A binder for this site on a Chlamydiota thioredoxin had to grip a surface that mixes greasy and polar groups at close quarters. An exposed tryptophan sits beside the redox-active cysteine pair, among loops that carry aliphatic side chains, small hydroxyls and carboxylates. Covering the nonpolar parts is generally favorable, but any polar group buried along with them needs a partner to replace the water it loses.

The target sequence: MSEFIKEILEDDFDKETRQGTMLIDFFADWCGPCRQLTPILEEVAKEVKEVNFIKINIDAAQTVAARLEITSIPTLVLLKDGKEVDRVVGLIEADDLKTFLAKA

The starting binder, a 120-residue nanobody: QVQLQESGGGLVQAGGSLRLSCAASGSTSSIVAMDWDRQAPGKQRELVATIISSGRTKYADSVKGRFTISRDNAKNTVYLQMNSLKPEDTAVYYCNAGARESPYYASRYWGQGTQVTVSS

The predicted pose of the binder on its target:
């Protein structure tokens, strides 16, 4: 569905997040607010092309979710070259998301 | 807040059966999905079975046809019936629940785990 947000699997997480500026959407299929976040991420991804937007389903990525202490969803984690800059828990509007991404 | 308590684990011979139970308490009306996961020594935790509020279920390929997840809504309890057990089913089994906390986010809650040991 989304051509702007790449879904990754647990086995690819470390490889995919090692370099660059990454925004990671931790989600689950049963999560209503996660579904509401998707169009907001797509809107921002069209404007903020220096950030790589990826998502990972925590129900299929339990080890990564535990390692990063993901207990609430959606959680957006901002990485720069493999290091966490900051994170946000919960549904967020596009303007606030752009402000958040500027931290990297 | 949701609290989960597993029971029913133990030692069983290969080919045998066990039934795990997971009793939920607290804000149980917010639960939208319940899962059983397992973690064997030295291995990553894996999803075994899930049941969502509609009653739809999913299973890991390794347990299809042998394990059945079910729910008793009156008791806020989810079960995992494990038949035809194999030594490779030996693991700590965790109950977990996905719960909607607000219009903005949801959380996942975990039980403490129950040991299942299948002897050859």
């Amino acid at each position: 569905m989304s051509e702007f947000i790449k879904e990754i699997l647990e086995d690819d997480f470390d490889k995919e997040t090692r370099q660059g500026t990454m925004l990671i959407d931790f989600f689950a299929d049963w999560c209503g607010p996660c579904r509401q976040l998707t169009p907001i991420l797509e809107e921002v991804a069209k404007e903020v092309k220096e950030v790589n937007f990826i998502k990972i389903n925590i129900d299929a990525a339990q080890t990564v979710a535990a390692r990063l202490e993901i207990t609430s969803i959606p959680t957006l984690v901002l990485l720069k070259d493999g290091k966490e800059v900051d994170r946000v828990v919960g549904l967020i509007e596009a303007d606030d998301l752009k402000t958040f991404l500027a931290k990297a | 807040q949701v609290q989960l308590q597993e029971s029913g684990g133990g030692l069983v011979q290969a080919g045998g059966s066990l039934r795990l139970s997971c009793a939920a308490s607290g804000s149980t009306s917010s639960i939208v999905a319940m899962d059983w996961d397992r973690q064997a020594p030295g291995k990553q935790r894996e999803l075994v079975a899930t049941i969502i509020s509609s009653g739809r279920t999913k299973y890991a390929d390794s347990v299809k046809g042998r394990f059945t997840i079910s729910r008793d809504n009156a008791k806020n309890t989810v079960y995992l019936q494990m038949n035809s057990l194999k030594p490779e089913d030996t693991a700590v089994y965790y109950c977990n629940a996905g719960a909607r906390e607000s219009p903005y986010y949801a959380s996942r809650y975990w039980g403490q785990g129950t040991q299942v040991t299948v002897s050859s």

All structures and binding changes here came from computational prediction, and none was measured in the lab. Residues are numbered sequentially along each chain, without an antibody numbering scheme. Each variant was made from the baseline, meaning the best design up to that point, and compared with it. The first baseline was the starting nanobody, which the model could not place on the target with confidence.

The G98M variant was predicted to show weaker binding than the baseline. The edit put a long, flexible, nonpolar side chain on a CDR3 position that had none. Neither version settled into a reliable pose, so there were no contacts to explain the drop.

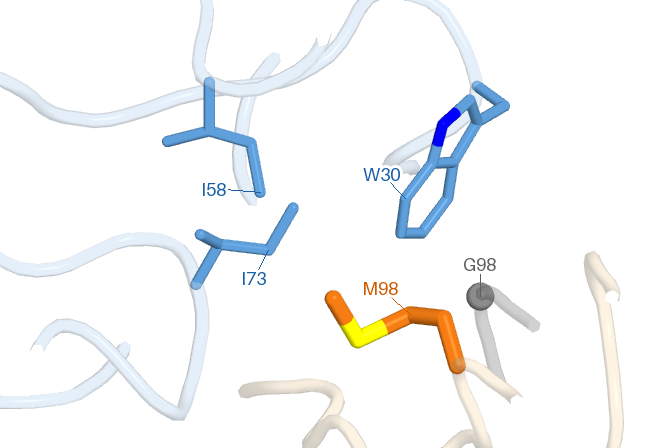
G98M beside target W30, I58 and I73, with the old side chain in gray, the new one in orange and target residues in blue. Throughout, dashed lines are the polar contacts of just the one model drawn; the description keeps to bonds found in a majority of the models.

Taken alone, A33G was expected to bind the target less tightly than the baseline. Removing this CDR1 methyl group gave up a little nonpolar surface and allowed the backbone more freedom. Either could have mattered, but the binder's placement remained uncertain.

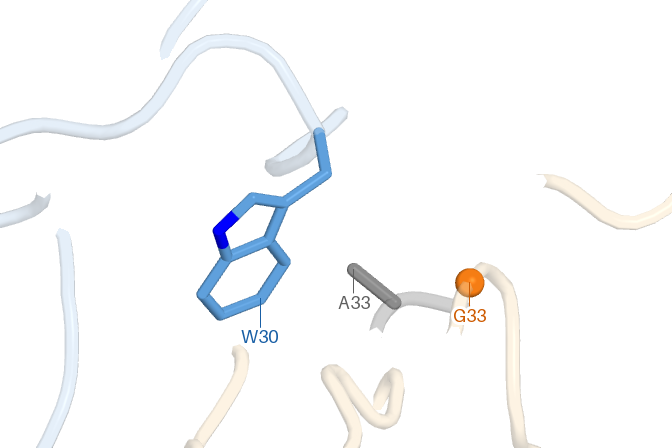
A33G shown with target W30.

In the model, Y105E appeared to compromise binding. An aromatic ring in CDR3 became a carboxylate, which offers less surface for packing and is costly to take out of water. No trustworthy complex emerged in which to check that explanation.

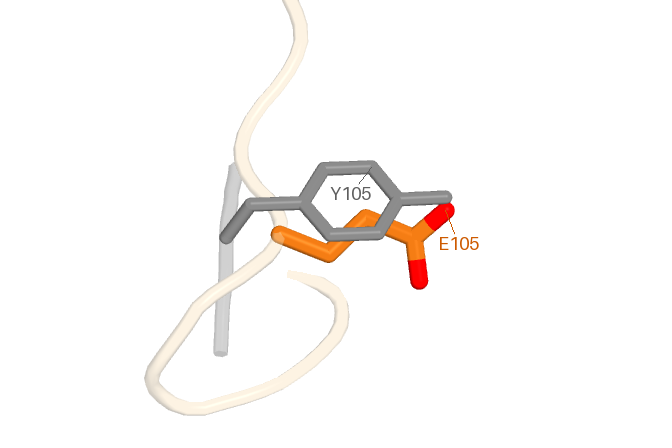
Y105E, with the old binder laid onto the new pose and no target residue near enough to draw.

The S107D variant came out with weaker predicted binding than the baseline. It exchanged a small, neutral CDR3 hydroxyl for a negative charge. With the docking unresolved before and after, the loss could not be traced to any target residue.

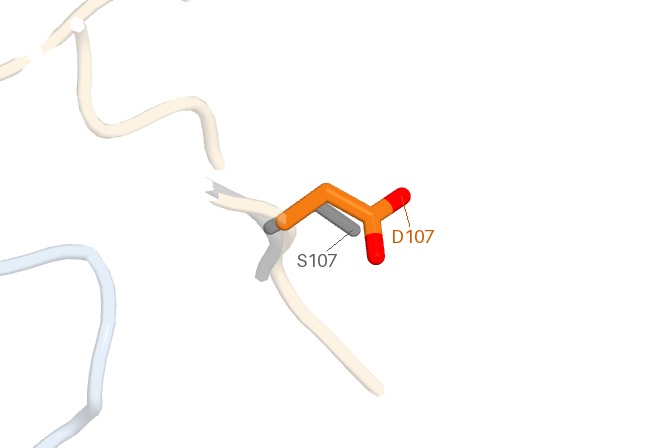
S107D, with the old binder overlaid on the new pose and no target residue within drawing range.

On its own, A106N was modelled as binding less tightly than the baseline. Asparagine brought more bulk and a polar amide to the neighboring CDR3 position. The pose stayed too uncertain to say whether size or polarity was responsible.

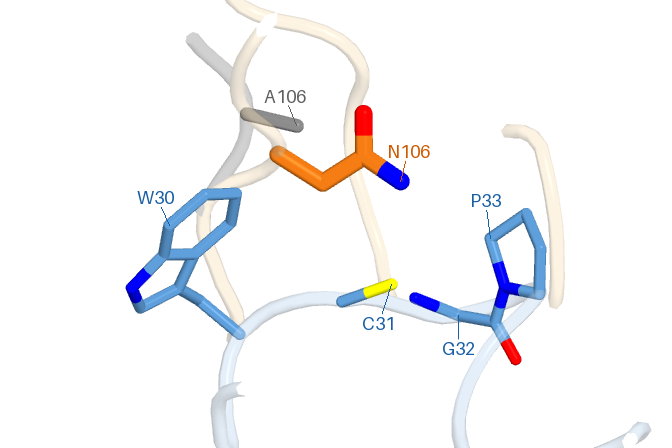
A106N near target W30, C31, G32 and P33, with the old binder laid onto the new pose.

By the calculation, Y105R appeared to weaken binding, and it too lacked a dependable pose. Since both a positive and a negative side chain had now fared worse than tyrosine, the sign of the charge seemed less relevant than the loss of the ring.

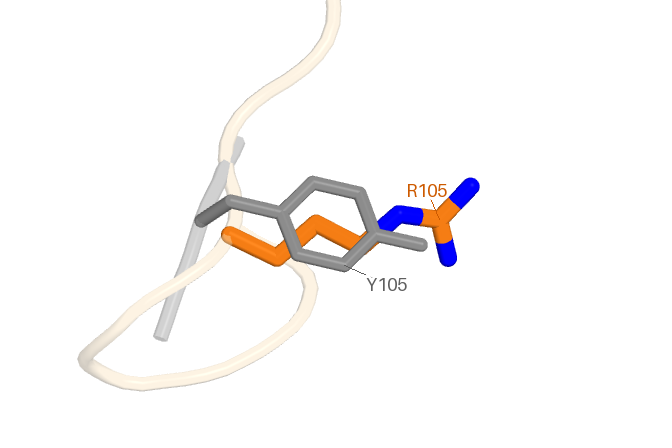
Y105R, with the old binder superposed on the new pose and no target residue close enough to show.

The G98L variant was expected to show weaker binding than the baseline. Branched leucine, like unbranched methionine, left the binder without a defined placement. This CDR3 position may have needed glycine's small size or backbone freedom, though no contacts were available to confirm it.

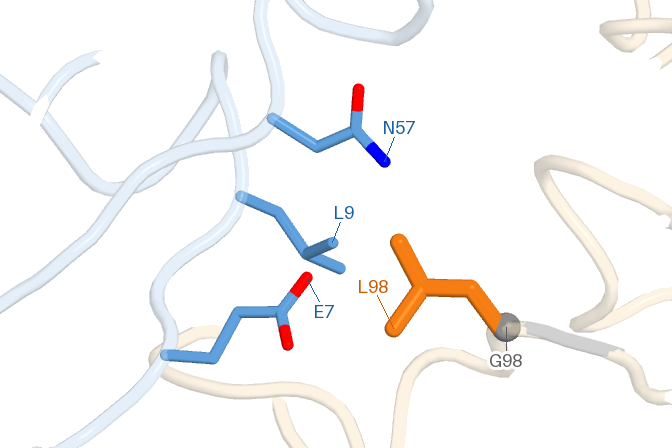
G98L shown with target E7, L9 and N57.

As a single edit, Y105G was predicted to hold the target less tightly than the baseline. It removed the side chain altogether, and the pose was still undetermined. Crowding was therefore an unlikely common cause of the losses at this position, and the tyrosine probably contributed something of its own.

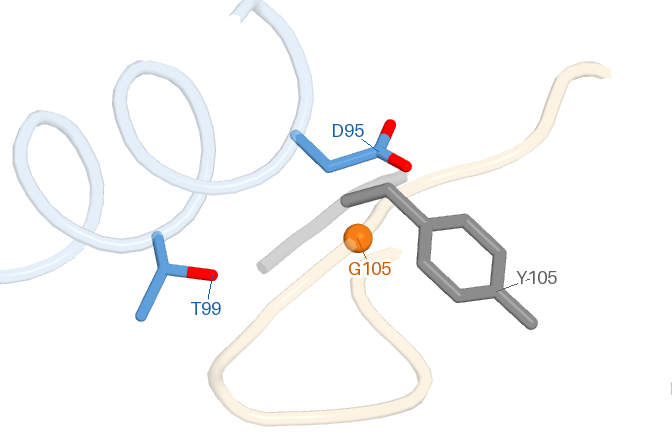
Y105G near target D95 and T99, with the old binder laid onto the new pose.

According to the prediction, A106P appeared to impair binding. Proline restricts the backbone and removes its amide hydrogen, so it can disturb both a loop's shape and its hydrogen bonding. Without a credible complex these remained possibilities, and the starting sequence was still the baseline.

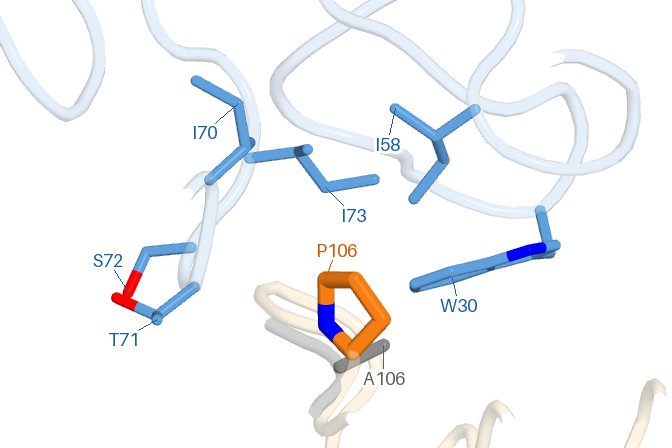
A106P among target W30, I58, I70, T71, S72 and I73, with the old binder overlaid on the new pose.

The R108Y variant was predicted to show stronger binding than the baseline, and the nanobody now adopted a confident pose. The new CDR3 tyrosine lay against target W30 and I58 and hydrogen bonded to target Q62, while its backbone paired with that of target T71. Tyrosine plausibly suited this mixed surface better than arginine because its ring could cover nonpolar groups while its hydroxyl remained available to polar ones. R108Y was carried forward.

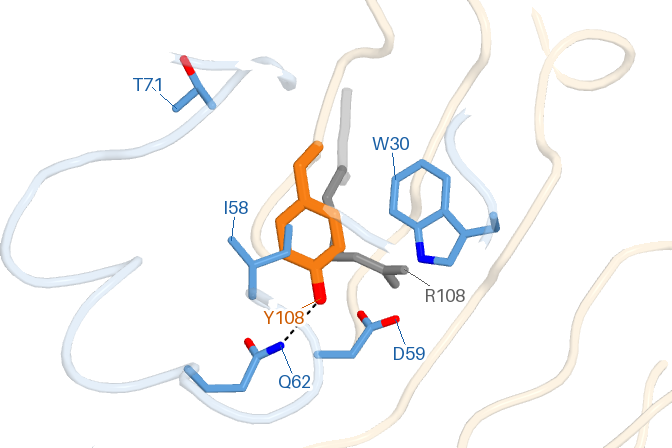
R108Y with target W30, I58, D59, Q62 and T71.

Added to that baseline, Y104F was expected to bind the target far less tightly, and the well-defined pose disappeared. In the baseline, CDR3 residue Y104 rested on target L91 and formed a backbone-to-backbone hydrogen bond with it. Phenylalanine could in principle do both, so these contacts did not explain why losing the hydroxyl cost so much.

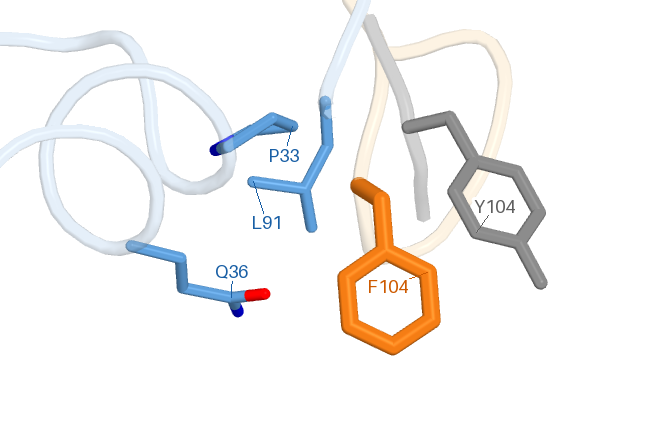
Y104F near target P33, Q36 and L91, with the variant laid onto the earlier design's pose.

In the model, A106V appeared to compromise binding severely, leaving no reliable pose. The binder's A106 had touched target W30 while its backbone hydrogen bonded to the backbone of target I73. Such close approach probably left little room for valine's extra methyl groups. A tight fit would also be consistent with the earlier results for asparagine and proline, both larger than alanine.

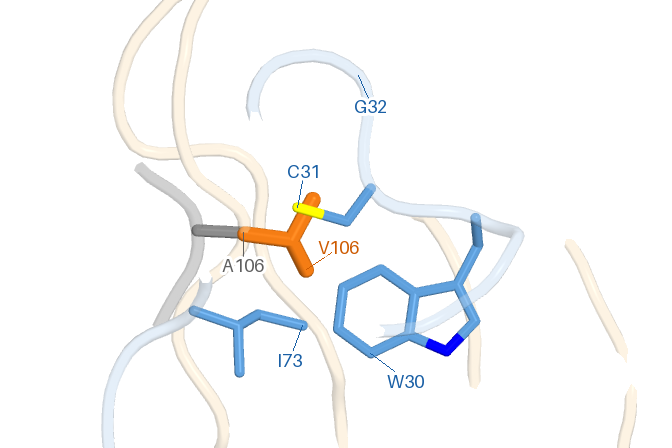
A106V beside target W30, C31, G32 and I73, with the variant placed on the earlier design's pose.

The R100E variant showed stronger computed binding than the baseline. The CDR3 arginine had made no persistent contact with the target, whereas the glutamate hydrogen bonded to the backbone of target G32. That glycine lies at the start of a helix, where unpaired amide hydrogens tend to welcome a carboxylate, which may explain the gain. The variant came out ahead even though the binder's framework W110 lost its packing against target A65 and A66 and its hydrogen bond to the backbone of target I70. The baseline became R108Y+R100E.

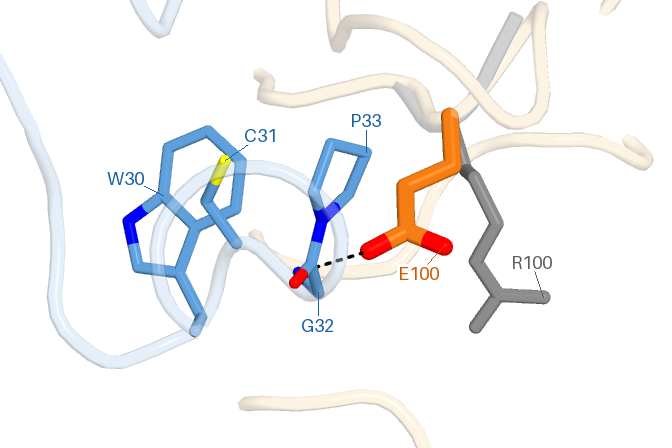
R100E with target W30, C31, G32 and P33.

As the only further edit, D35Q was predicted to bind the target far more tightly than the baseline. The CDR1 aspartate had sat close to target D59, putting like charges together. Glutamine replaced that pairing with a hydrogen bond to D59, and relief of the repulsion was the likeliest source of the improvement.

Contacts shifted elsewhere too. The binder's K58 gained a salt bridge with target D29, its E100 settled against target P33, and its S107 hydrogen bonded to target S72. Meanwhile target Q62 lost its packing with the binder's D37 and Y108, along with its hydrogen bond to Y108. The baseline became R108Y+R100E+D35Q.

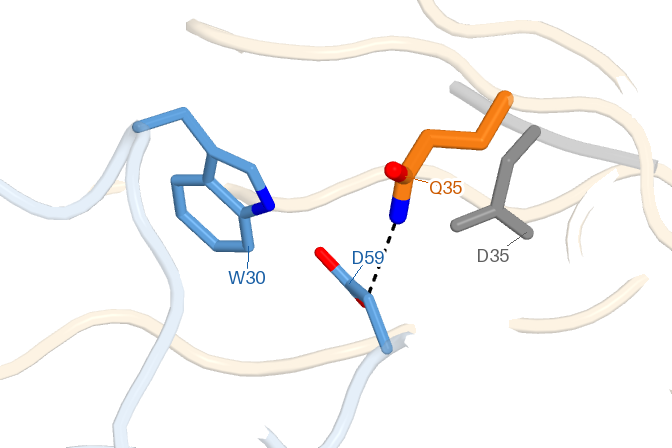
D35Q with target W30 and D59.

By the calculation, Y105W appeared to be neutral. Tyrosine and tryptophan both leaned on V89, in a strand of the target, and the larger ring found no additional partner. Together with the earlier losses for glutamate, arginine and glycine, this suggested that an aromatic face mattered more than which ring supplied it. The baseline kept tyrosine.

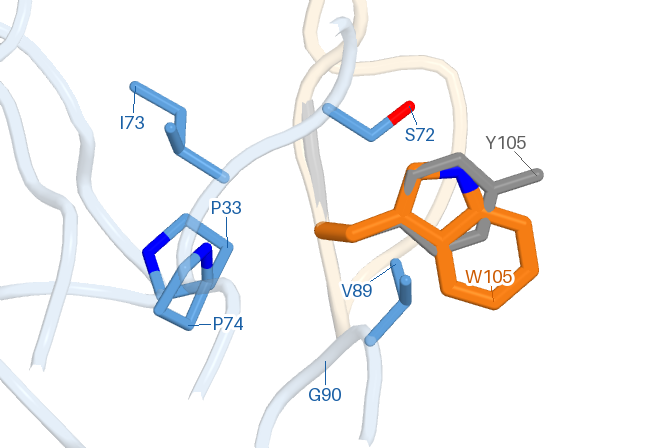
Y105W among target P33, S72, I73, P74, V89 and G90.

The K58L variant was expected to show binding on par with the baseline. The CDR2 lysine's salt bridge to target D29 vanished, and leucine made no lasting contact in its place. The ion pair therefore seemed to contribute little, as often happens when charges could be equally well satisfied by water. The edit was not adopted.

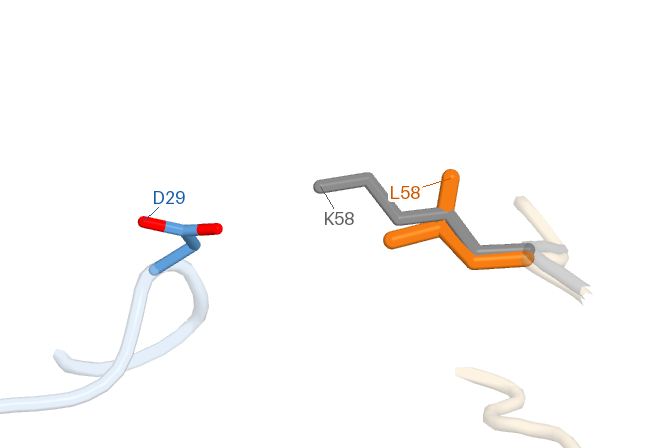
K58L shown with target D29.

Taken alone, S107T was modelled as binding about as tightly as the baseline. Both CDR3 side chains hydrogen bonded to target S72, and threonine's added methyl brought no new contact. A small neutral hydroxyl seemed sufficient, which also fitted the earlier drop with aspartate. Serine stayed.

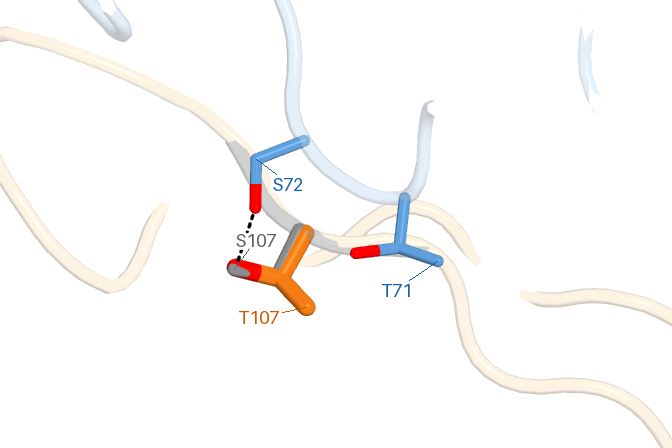
S107T with target T71 and S72.

The best design overall was R108Y+R100E+D35Q, with a confident modelled interface and far stronger predicted binding than the start.

Its sequence: QVQLQESGGGLVQAGGSLRLSCAASGSTSSIVAMQWDRQAPGKQRELVATIISSGRTKYADSVKGRFTISRDNAKNTVYLQMNSLKPEDTAVYYCNAGAEESPYYASYYWGQGTQVTVSS

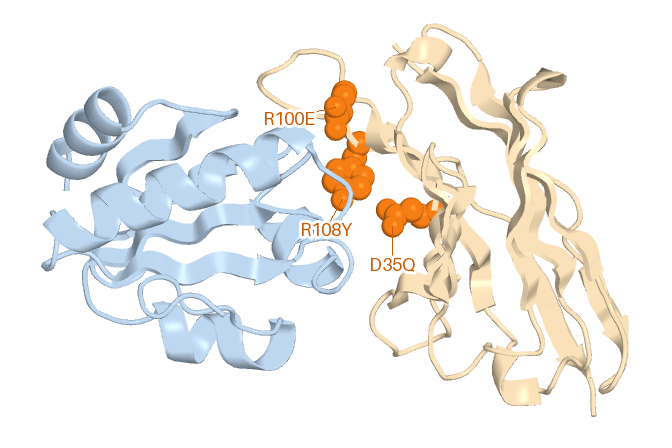
The whole final complex, with the target in pale blue, the binder in pale orange and the side chains that differ from the start as orange spheres.

The predictions favored a binder that surrounded target W30 with nonpolar surface, supplied here by V32, A33, A106 and Y108, and that laid CDR3 backbone against target T71, I73 and L91. Binder position 108 did best with tyrosine, which in the final complex also packed against target I58, T71 and I73 and hydrogen bonded to target D59. Position 106 favored the small alanine, 104 favored tyrosine with its hydroxyl intact, 105 accepted either aromatic tried against target V89, and 107 accepted serine or threonine facing target S72. The binder's framework added W110 against target T71, and D37 and R45 at target Q62, though none of these was varied.

Charge was best judged site by site. The model preferred a carboxylate at binder position 100, by the backbone of target G32, and a neutral amide at 35, opposite target D59, while the salt bridge from 58 appeared dispensable. The things to avoid were an acid facing target D59, extra bulk at binder position 106 and phenylalanine at 104. With less certainty, since those variants never had a reliable pose, the predictions also disfavored large nonpolar side chains at 98, glycine at 33, charge or glycine at 105, and aspartate at 107.